# Substitutions in a minibinder against a bacterial HIT family protein

The target was a bacterial HIT family protein.

Target sequence: MTPCVFCELIAGRLDKGLVEETGLTLTLVNIRQFEVGQVLVIPRRHAPTILDITDEESCAVMDAVRRVSAALVKVYSPDGITLYNNNGAASLQEVPHFHMHVVPRRKNGTWGAGPPHIAALERRSQNILDKVQVDIEREHEIADEIRVAL

Starting binder sequence: MKLSRKRRRELRKFGRKLIREARRKGRKSGSPKRARRYRRRAEQIFELVLRNPDQDLDQVEDFTRV

The predicted pose of the binder on its target:
Amino acid sequence: MTPCVFCELIAGRLDKGLVEETGLTLTLVNIRQFEVGQVLVIPRRHAPTILDITDEESCAVMDAVRRVSAALVKVYSPDGITLYNNNGAASLQEVPHFHMHVVPRRKNGTWGAGPPHIAALERRSQNILDKVQVDIEREHEIADEIRVAL
Amino acid sequence: MKLSRKRRRELRKFGRKLIREARRKGRKSGSPKRARRYRRRAEQIFELVLRNPDQDLDQVEDFTRV
């Protein structure tokens, strides 16, 4: 069984760029920064997909998404915000713990303007994936920037 | 759980890679505080691997970075 890195963080066994923690959710810096400021909003409970989260959890997730989106606007002045969430293997869900991506889009960014599914396809090369993957110190730097704007 | 000799060698190699990367980044940072955090990060990742010794190490690298 592949370990859930989000559960490892919640258990205190793994550090990540924590932006916000509530009773039902965490907001974390994503390890791959296709646009600087990209975060994940997750339920604290290990719920694999959108089919597994409760009504209360789904509301809490969207409330946190709204708060962090406002913070991203303050910090990064993006040209847009993309939300996406992958559920299941065909959607390429890599961690089986529900997570909503919040991406501050920039016209000149790595994903740039346009449909996110096209941008994601064009940026699948290992060279780009490795380039946008940040280390733990950079995760904390980004988390600190966003947190002060909440 | 009993680990094969091959698997033990793979885990030791992975652990050495984590330590080397933590040392490299710690030196490059010029900051004792950051150097300590890089070392702790390498330890956390290796502890994750030891708790899940049959897991795919490439997946660990996809989800974590020193």

All structures and outcomes described here were predicted rather than measured, and real binding may differ.

## Q59S/D62N/R65Y

In the starting binder, the first incumbent, Gln59 hydrogen-bonded to target Thr2 and Asp62 formed a salt bridge with target Arg32. Binder Arg65 paired with target Asp130 and hydrogen-bonded to the backbone there and at Gln133. Predicted affinity after Q59S/D62N/R65Y stood far below that of the incumbent. The variant had no reliable placement on the target, possibly because both salt bridges had been removed.

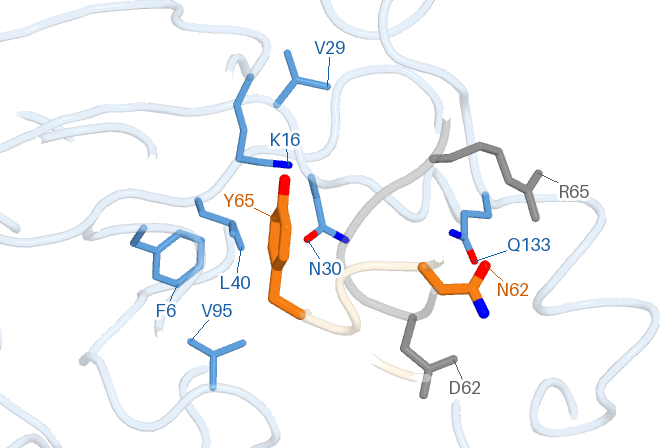
R65Y and D62N overlaid on the incumbent's pose near target Phe6, Lys16, Val95 and Gln133, with old side chains gray, new ones orange and target residues blue. The close-ups each come from a single predicted structure, whose polar contacts are dashed; the discussion ignores those that don't recur across predictions.

## R65F/V66Y

This variant put aromatic rings in place of binder Arg65, the partner of target Asp130 and Gln133, and binder Val66, which grazed target Asp135 and Ile136. Were the binder to take on R65F/V66Y, the expected result would be a large loss of binding. No dependable complex emerged. As with tyrosine, a neutral ring at position 65 probably could not replace arginine's polar contacts.

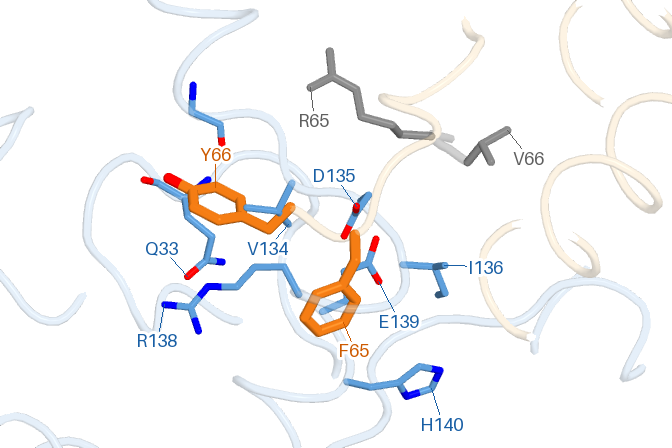
R65F and V66Y overlaid on the incumbent's pose, near target Val134, Asp135 and Ile136.

## R34H/Q55I/F63S

Binder Arg34 formed a salt bridge with target Glu141, binder Gln55 lay against target Pro3, and binder Phe63 rested on target Val5, Glu94 and Val95. Computed affinity after R34H/Q55I/F63S was greatly reduced. The binding mode was uncertain, and with separate parts of the interface altered together, no single substitution could be blamed.

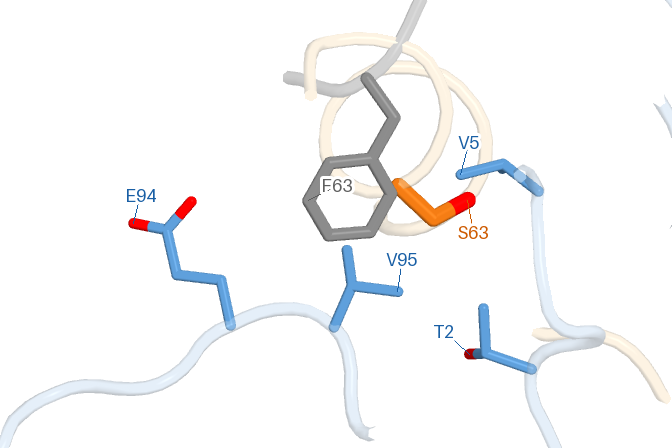
F63S with target Thr2, Val5, Glu94 and Val95.

## Y38K/Q44A/D62L

Y38K/Q44A/D62L replaced Tyr38 and Gln44 of binder helix 2, hydrogen-bonded respectively to target Asp135 and the Asp15 backbone, along with binder Asp62, the partner of target Arg32. Relative to the incumbent, predicted affinity was sharply lowered. The variant could not be positioned with confidence, perhaps because helix 2 had lost polar anchors and the packing of the tyrosine ring against target Glu137.

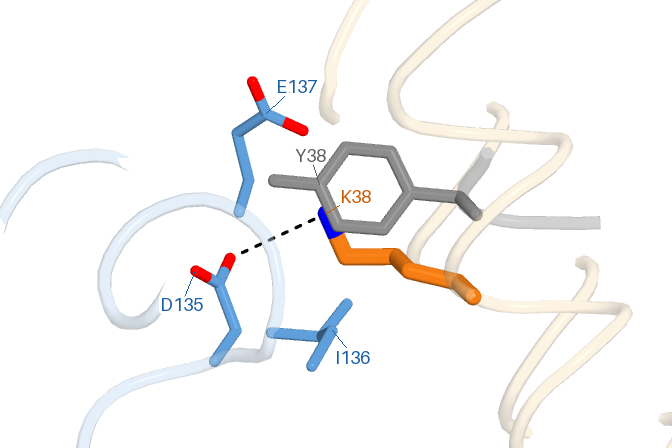
Y38K with target Asp135, Ile136 and Glu137.

## R41H/N52F/Q55V

Arg41 of binder helix 2 hydrogen-bonded to the target's Asp15 backbone and touched its Ile136. In the following binder loop, Asn52 and Gln55 both met target Pro3. Predicted affinity after R41H/N52F/Q55V stood above that of the incumbent, and all three substitutions were carried forward.

Binder His41 lay against target Asp15 and Ile136, while Phe52 kept the contact with target Pro3 and Val55 only brushed it. Binder Arg37 gained packing against target Ile136 and His140, although some packing elsewhere was lost. A compact ring at 41 may have left room for Arg37, and aromatic rings generally suit proline, but these contributions were not separated.

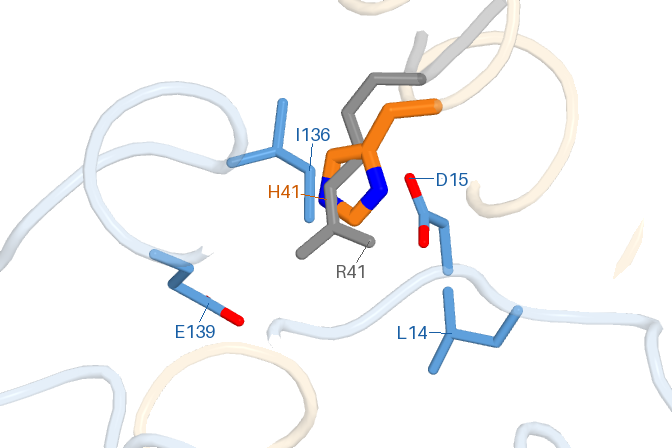
R41H with target Leu14, Asp15, Ile136 and Glu139.

## H41R/V66P

In the new incumbent, His41 touched target Asp15 and Ile136, and the binder's terminal Val66 sat against target Phe6, Leu40 and Val95. Adopting H41R/V66P was predicted to cause a large loss of binding. No trustworthy pose was obtained. Because the starting binder had docked with Arg41, proline's constraint on the tail may have contributed.

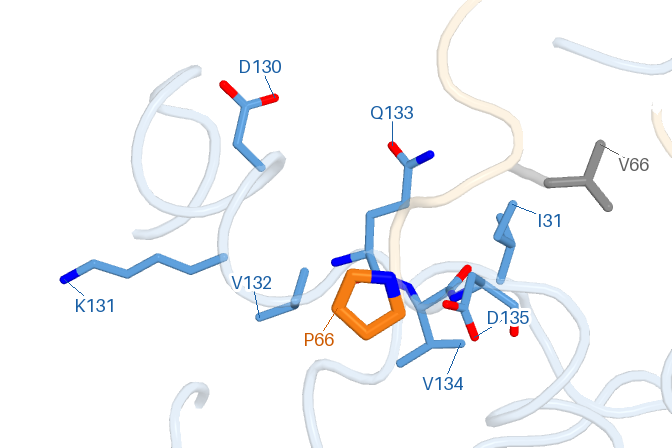
V66P overlaid on the incumbent's pose, near target Ile31 and the stretch from Asp130 to Asp135.

## D62R/T64I

Asp62 of binder helix 3 paired with target Arg32, while binder Thr64 made only glancing contact with target Val5, Lys16 and Ile31. Modelled affinity after D62R/T64I was improved, and this variant became the incumbent.

Binder Arg62 hydrogen-bonded through its backbone to target Arg32, and binder Ile64 packed against target Val5 and Leu14. Between them, Phe63 gained a backbone hydrogen bond to target Lys16 and contact with target Glu94 and Val95. Closer seating of this segment apparently outweighed the lost salt bridge.

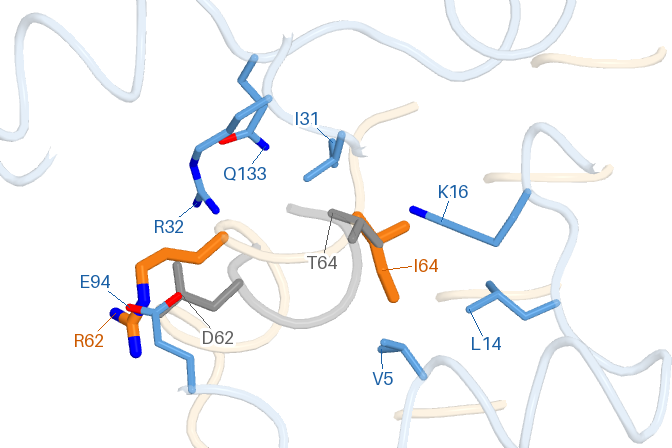
D62R and T64I with target Val5, Leu14, Lys16, Arg32 and Glu94.

## Y38F/R62L

Y38F/R62L removed the hydroxyl of binder Tyr38, which hydrogen-bonded to target Asp135, and the charge of binder Arg62, whose backbone bonded to target Arg32. Relative to the incumbent, computed affinity was greatly lowered. Leu62 kept the backbone bond and Phe38 kept the ring's packing, but the bond to target Asp135 disappeared, as did the bridge from binder Arg34 to target Glu141. The hydroxyl plausibly helped hold helix 2 in place, though its removal was not tested alone.

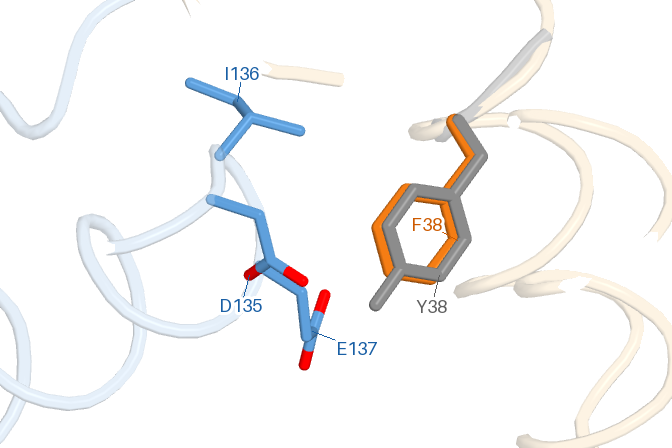
Y38F with target Asp135, Ile136 and Glu137.

## I45L/V55F

Ile45 of binder helix 2 scarcely reached target Leu14, and Val55 in the binder's loop rested on target Pro3. Predicted affinity after I45L/V55F stood far below that of the incumbent. Leu45 now packed against target Leu14, and Phe55 against target Thr2 and Pro3. However, binder Phe63 left target Val5, and binder Arg65 lost its bond to the target's Gln133 backbone. The added packing may have shifted the binder at the expense of its tail.

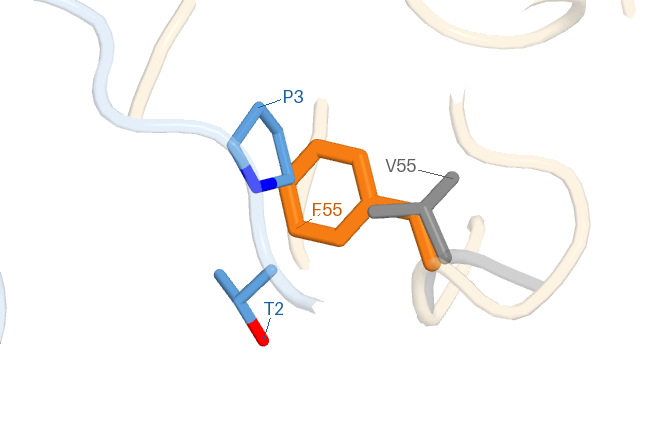
V55F with target Thr2 and Pro3.

## K25R/F52N

Lys25 of binder helix 1 formed a salt bridge with target Asp135, and binder Phe52 covered target Met1 and Pro3. Were the binder to take on K25R/F52N, the predicted result would be a loss of binding. Arg25 preserved the bridge, whereas Asn52 kept target Pro3 but not Met1, and binder Phe63 and Arg65 also lost contacts. Reduced nonpolar cover of the target's N-terminus was a plausible cause.

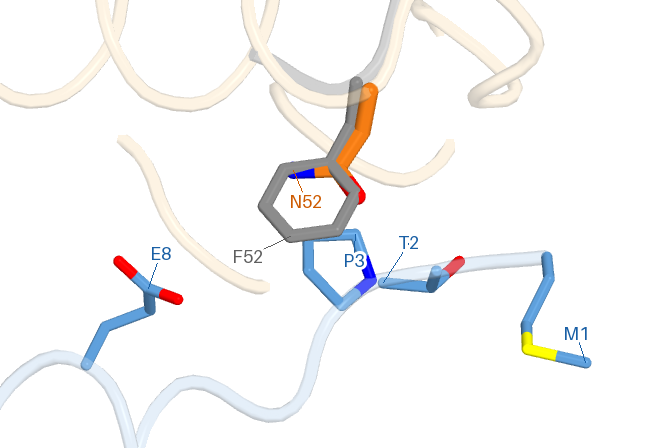
F52N with target Met1, Thr2, Pro3 and Glu8.

## H41R/F63Q/V66L

Binder His41 contacted target Asp15 and Ile136, binder Phe63 lay on target Val5, Glu94 and Val95, and binder Val66 now only skimmed target Asp135 and Ile136. Expected affinity after H41R/F63Q/V66L was greatly reduced.

The new residues kept broadly similar neighbours, with Gln63 bonding to the target's Glu94 backbone. Elsewhere, binder Arg37 left target Ile136, and binder Arg65 lost hydrogen bonds to the target backbone at Gln133 and Ile136. These indirect losses may have mattered more than the local changes.

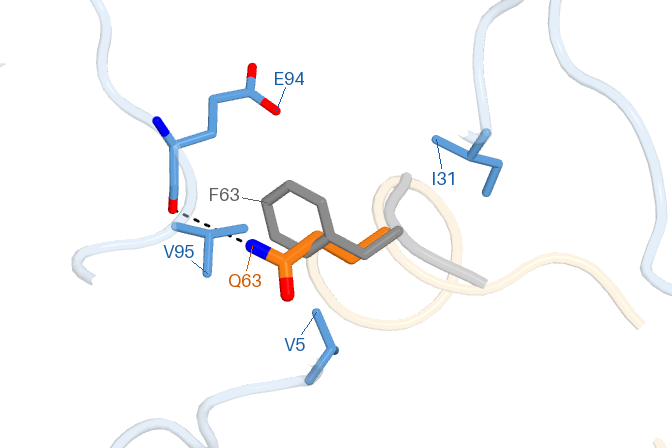
F63Q with target Val5, Ile31, Glu94 and Val95.

## L48F/R62G

L48F/R62G enlarged binder Leu48, which sat against target Pro3 and Glu8, and removed the side chain of binder Arg62, whose backbone bonded to target Arg32. Relative to the incumbent, predicted affinity was lowered. Phe48 found no new partners, binder Val55 lost contact with target Pro3, and Gly62 no longer made the backbone bond. Crowding around the proline or a more flexible helix 3 could have been responsible.

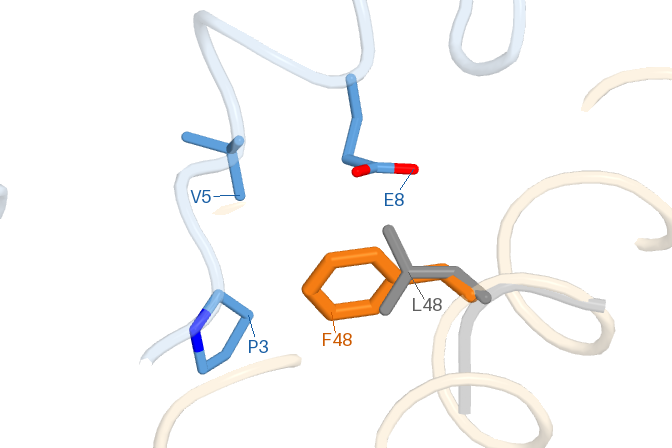
L48F with target Pro3, Val5 and Glu8.

## F63Q/I64T

Binder Phe63 touched target Val5, Glu94 and Val95 and bonded through its backbone to target Lys16, while binder Ile64 met target Val5 and Leu14. Predicted affinity after F63Q/I64T stood above that of the incumbent, and both substitutions were carried forward.

Gln63 retained the contacts with target Val5 and Lys16. The restored Thr64 touched target Leu14 and added a backbone hydrogen bond to target Gln133. Backbone bonding therefore seemed more important here than hydrophobic bulk, and the earlier loss with F63Q probably reflected its accompanying residues.

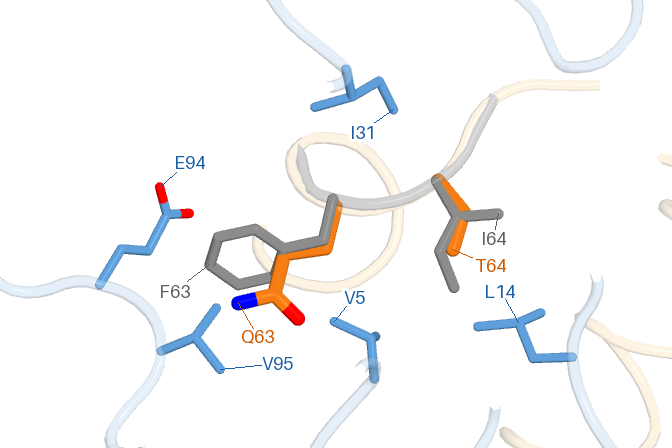
F63Q and I64T with target Val5, Leu14, Ile31, Glu94 and Val95.

## K25L/Q44R

Binder Lys25 paired with target Asp135, while binder Gln44 lay along target Arg13 and Leu14 and bonded to the target's Asp15 backbone. Taking on K25L/Q44R was expected to weaken binding. Leu25 made only marginal contact with target Asp135, as did Arg44 with target Arg13. The missing salt bridge and hydrogen bond likely contributed, perhaps with repulsion between the arginines.

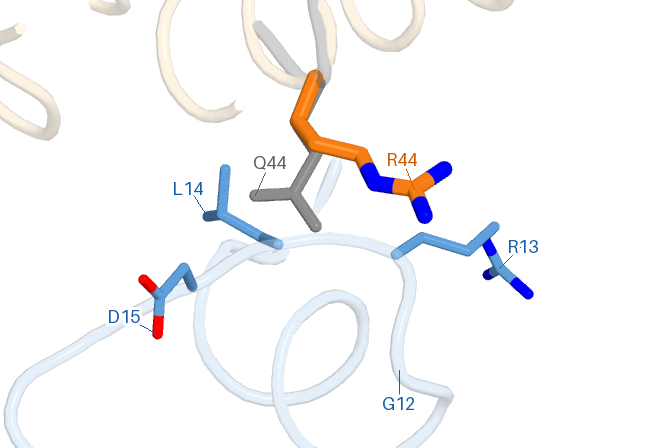
Q44R with target Gly12, Arg13, Leu14 and Asp15.

## H41R/F52N/R62G

In this incumbent, His41 packed against target Leu14 and Ile136, and Phe52 against target Met1 and Pro3. Binder Arg62 bridged to target Glu94 in addition to its backbone bond with target Arg32. Computed affinity after H41R/F52N/R62G was sharply reduced.

Arg41 bonded to the target's Asp15 backbone but missed its Leu14, Asn52 missed target Met1, and Gly62 kept neither polar contact. Binder Arg37 again left target Ile136. Losses at several sites probably added together.

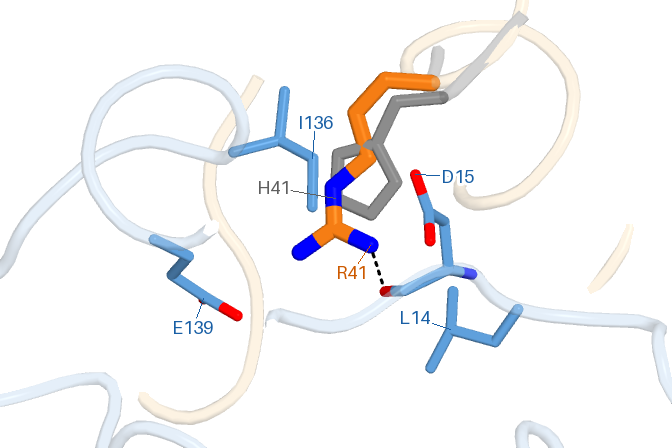
H41R with target Leu14, Asp15, Ile136 and Glu139.

## H41F/Q44I/T64L

H41F/Q44I/T64L placed nonpolar side chains at binder positions that all touched target Leu14. Binder Gln44 and Thr64 also made hydrogen bonds to target Asp15 and Gln133, respectively. Relative to the incumbent, modelled affinity was greatly lowered. No well-defined complex resulted, suggesting that the polar groups around target Leu14 were poorly served by a purely hydrophobic surface.

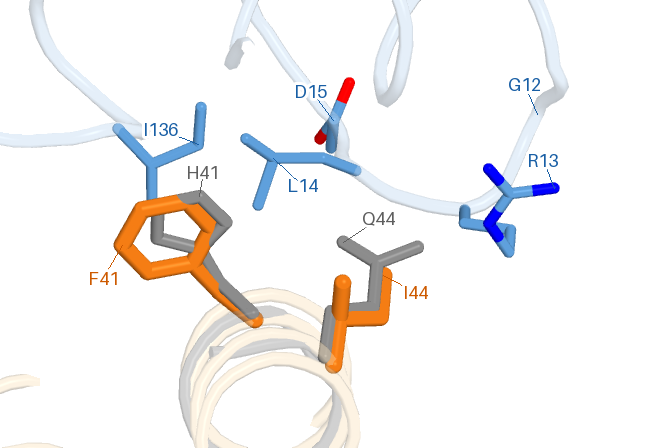
Q44I and H41F overlaid on the incumbent's pose, near target Arg13, Leu14, Asp15 and Ile136.

## R24K/V55Q

Arg24 of binder helix 1 had no consistent target contact, and binder Val55 touched target Pro3. Predicted affinity after R24K/V55Q stood about level with that of the incumbent, which was retained. Lys24 likewise found no steady partner, and Gln55 met the same proline. This suggested that Q55V had contributed little to the earlier gain.

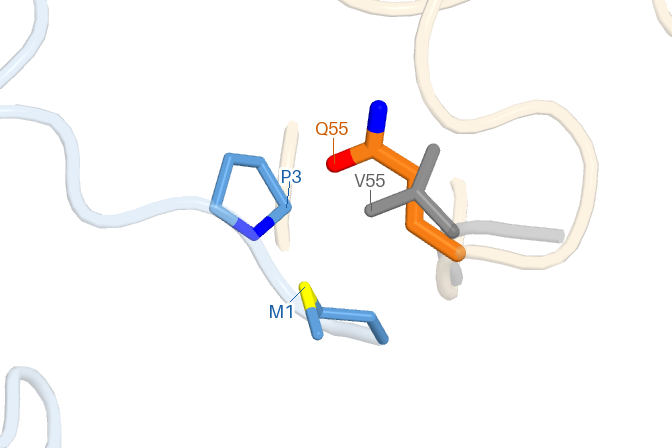
V55Q with target Met1 and Pro3.

## R34N/R37Q/Q59Y

Binder Arg34 formed salt bridges with target Glu137 and Glu141, and binder Arg37 also paired with that Glu137. Binder Gln59 lay at the fringe of target Thr2 and Pro3. Were the binder to take on R34N/R37Q/Q59Y, the predicted result would be a large loss of binding. The variant's placement was unreliable, most plausibly because neutral amides could not complement the acidic target helix.

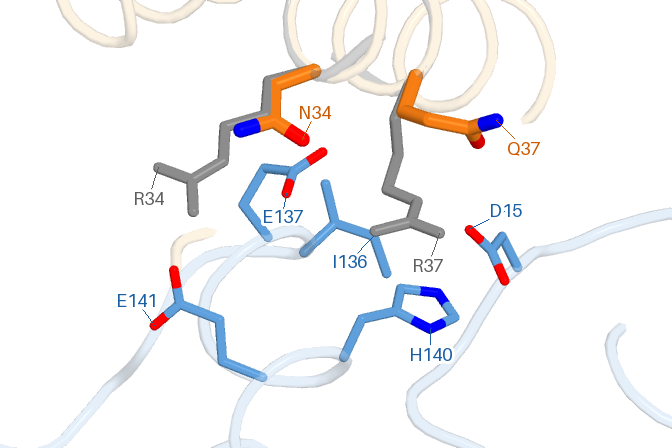
R37Q and R34N overlaid on the incumbent's pose, near target Ile136, Glu137, His140 and Glu141.

## H41M/E61S/R62N

Binder His41 contacted target Leu14 and Ile136, the backbone of binder Glu61 bonded to target Gln133, and binder Arg62 engaged target Arg32 and Glu94. Predicted affinity after H41M/E61S/R62N was greatly reduced. Without a dependable pose, contacts could not explain the result, although losing the ring at 41 and the charge at 62 were both candidates.

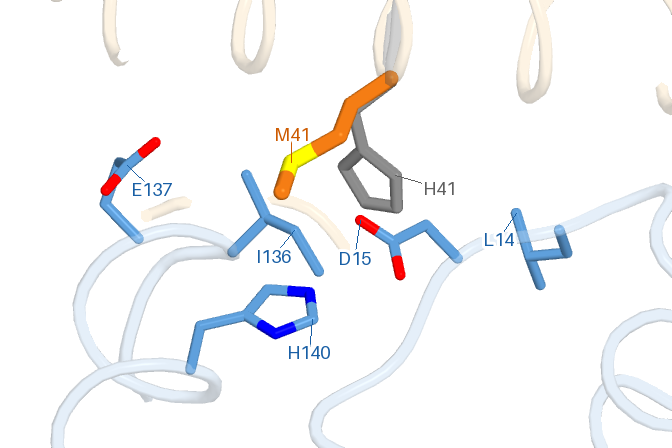
H41M overlaid on the incumbent's pose, near target Leu14, Asp15 and Ile136.

## The final design and what the predictions favored

The best design overall was the incumbent established by F63Q/I64T. It differed from the start by R41H/N52F/Q55V/D62R/F63Q, ranked far above it in predicted binding, and had a confidently modelled interface.

Final binder sequence: MKLSRKRRRELRKFGRKLIREARRKGRKSGSPKRARRYRRHAEQIFELVLRFPDVDLDQVERQTRV

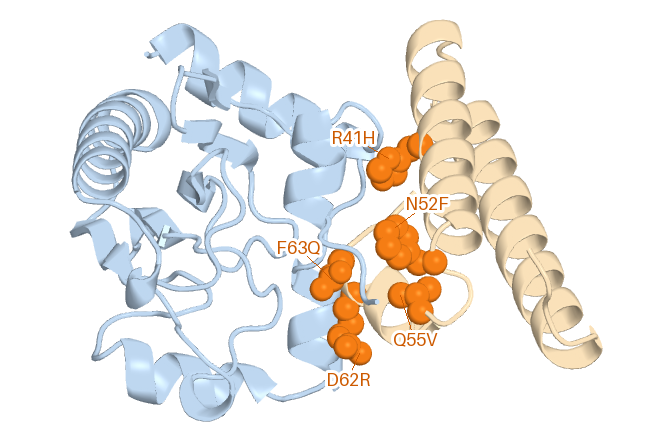
The whole final complex, with the target pale blue, the binder pale orange and side chains that differ from the start as orange spheres.

The predictions favored positive charge facing the target's acidic residues: binder Lys25 at target Asp135, binder Arg34 and Arg37 at the target's Glu137 and Glu141 patch, and binder Arg62 near target Glu94. They also favored side chains that both pack and hydrogen-bond, namely binder Tyr38, Gln44 and Arg65, directed respectively at target Asp135, the Asp15 backbone and the Gln133 backbone. Substitutions were always made in groups, so preferences at single positions remained inferences.

For packing, the preferred binder residues were a compact histidine at 41 against target Leu14 and Ile136, leucine at 48 against target Pro3 and Glu8, and phenylalanine at 52 over target Met1 and Pro3. Position 55 accepted valine or glutamine, while at 63 and 64 a polar pair making backbone hydrogen bonds outranked a hydrophobic one.

The predictions argued against neutralizing the binder's arginines at 34, 37, 62 and 65, removing the Tyr38 hydroxyl, returning arginine to 41, or placing it at 44 beside target Arg13. They also disfavored variants carrying larger rings at 48 or 55, proline at the C-terminus, or an entirely nonpolar surface around target Leu14.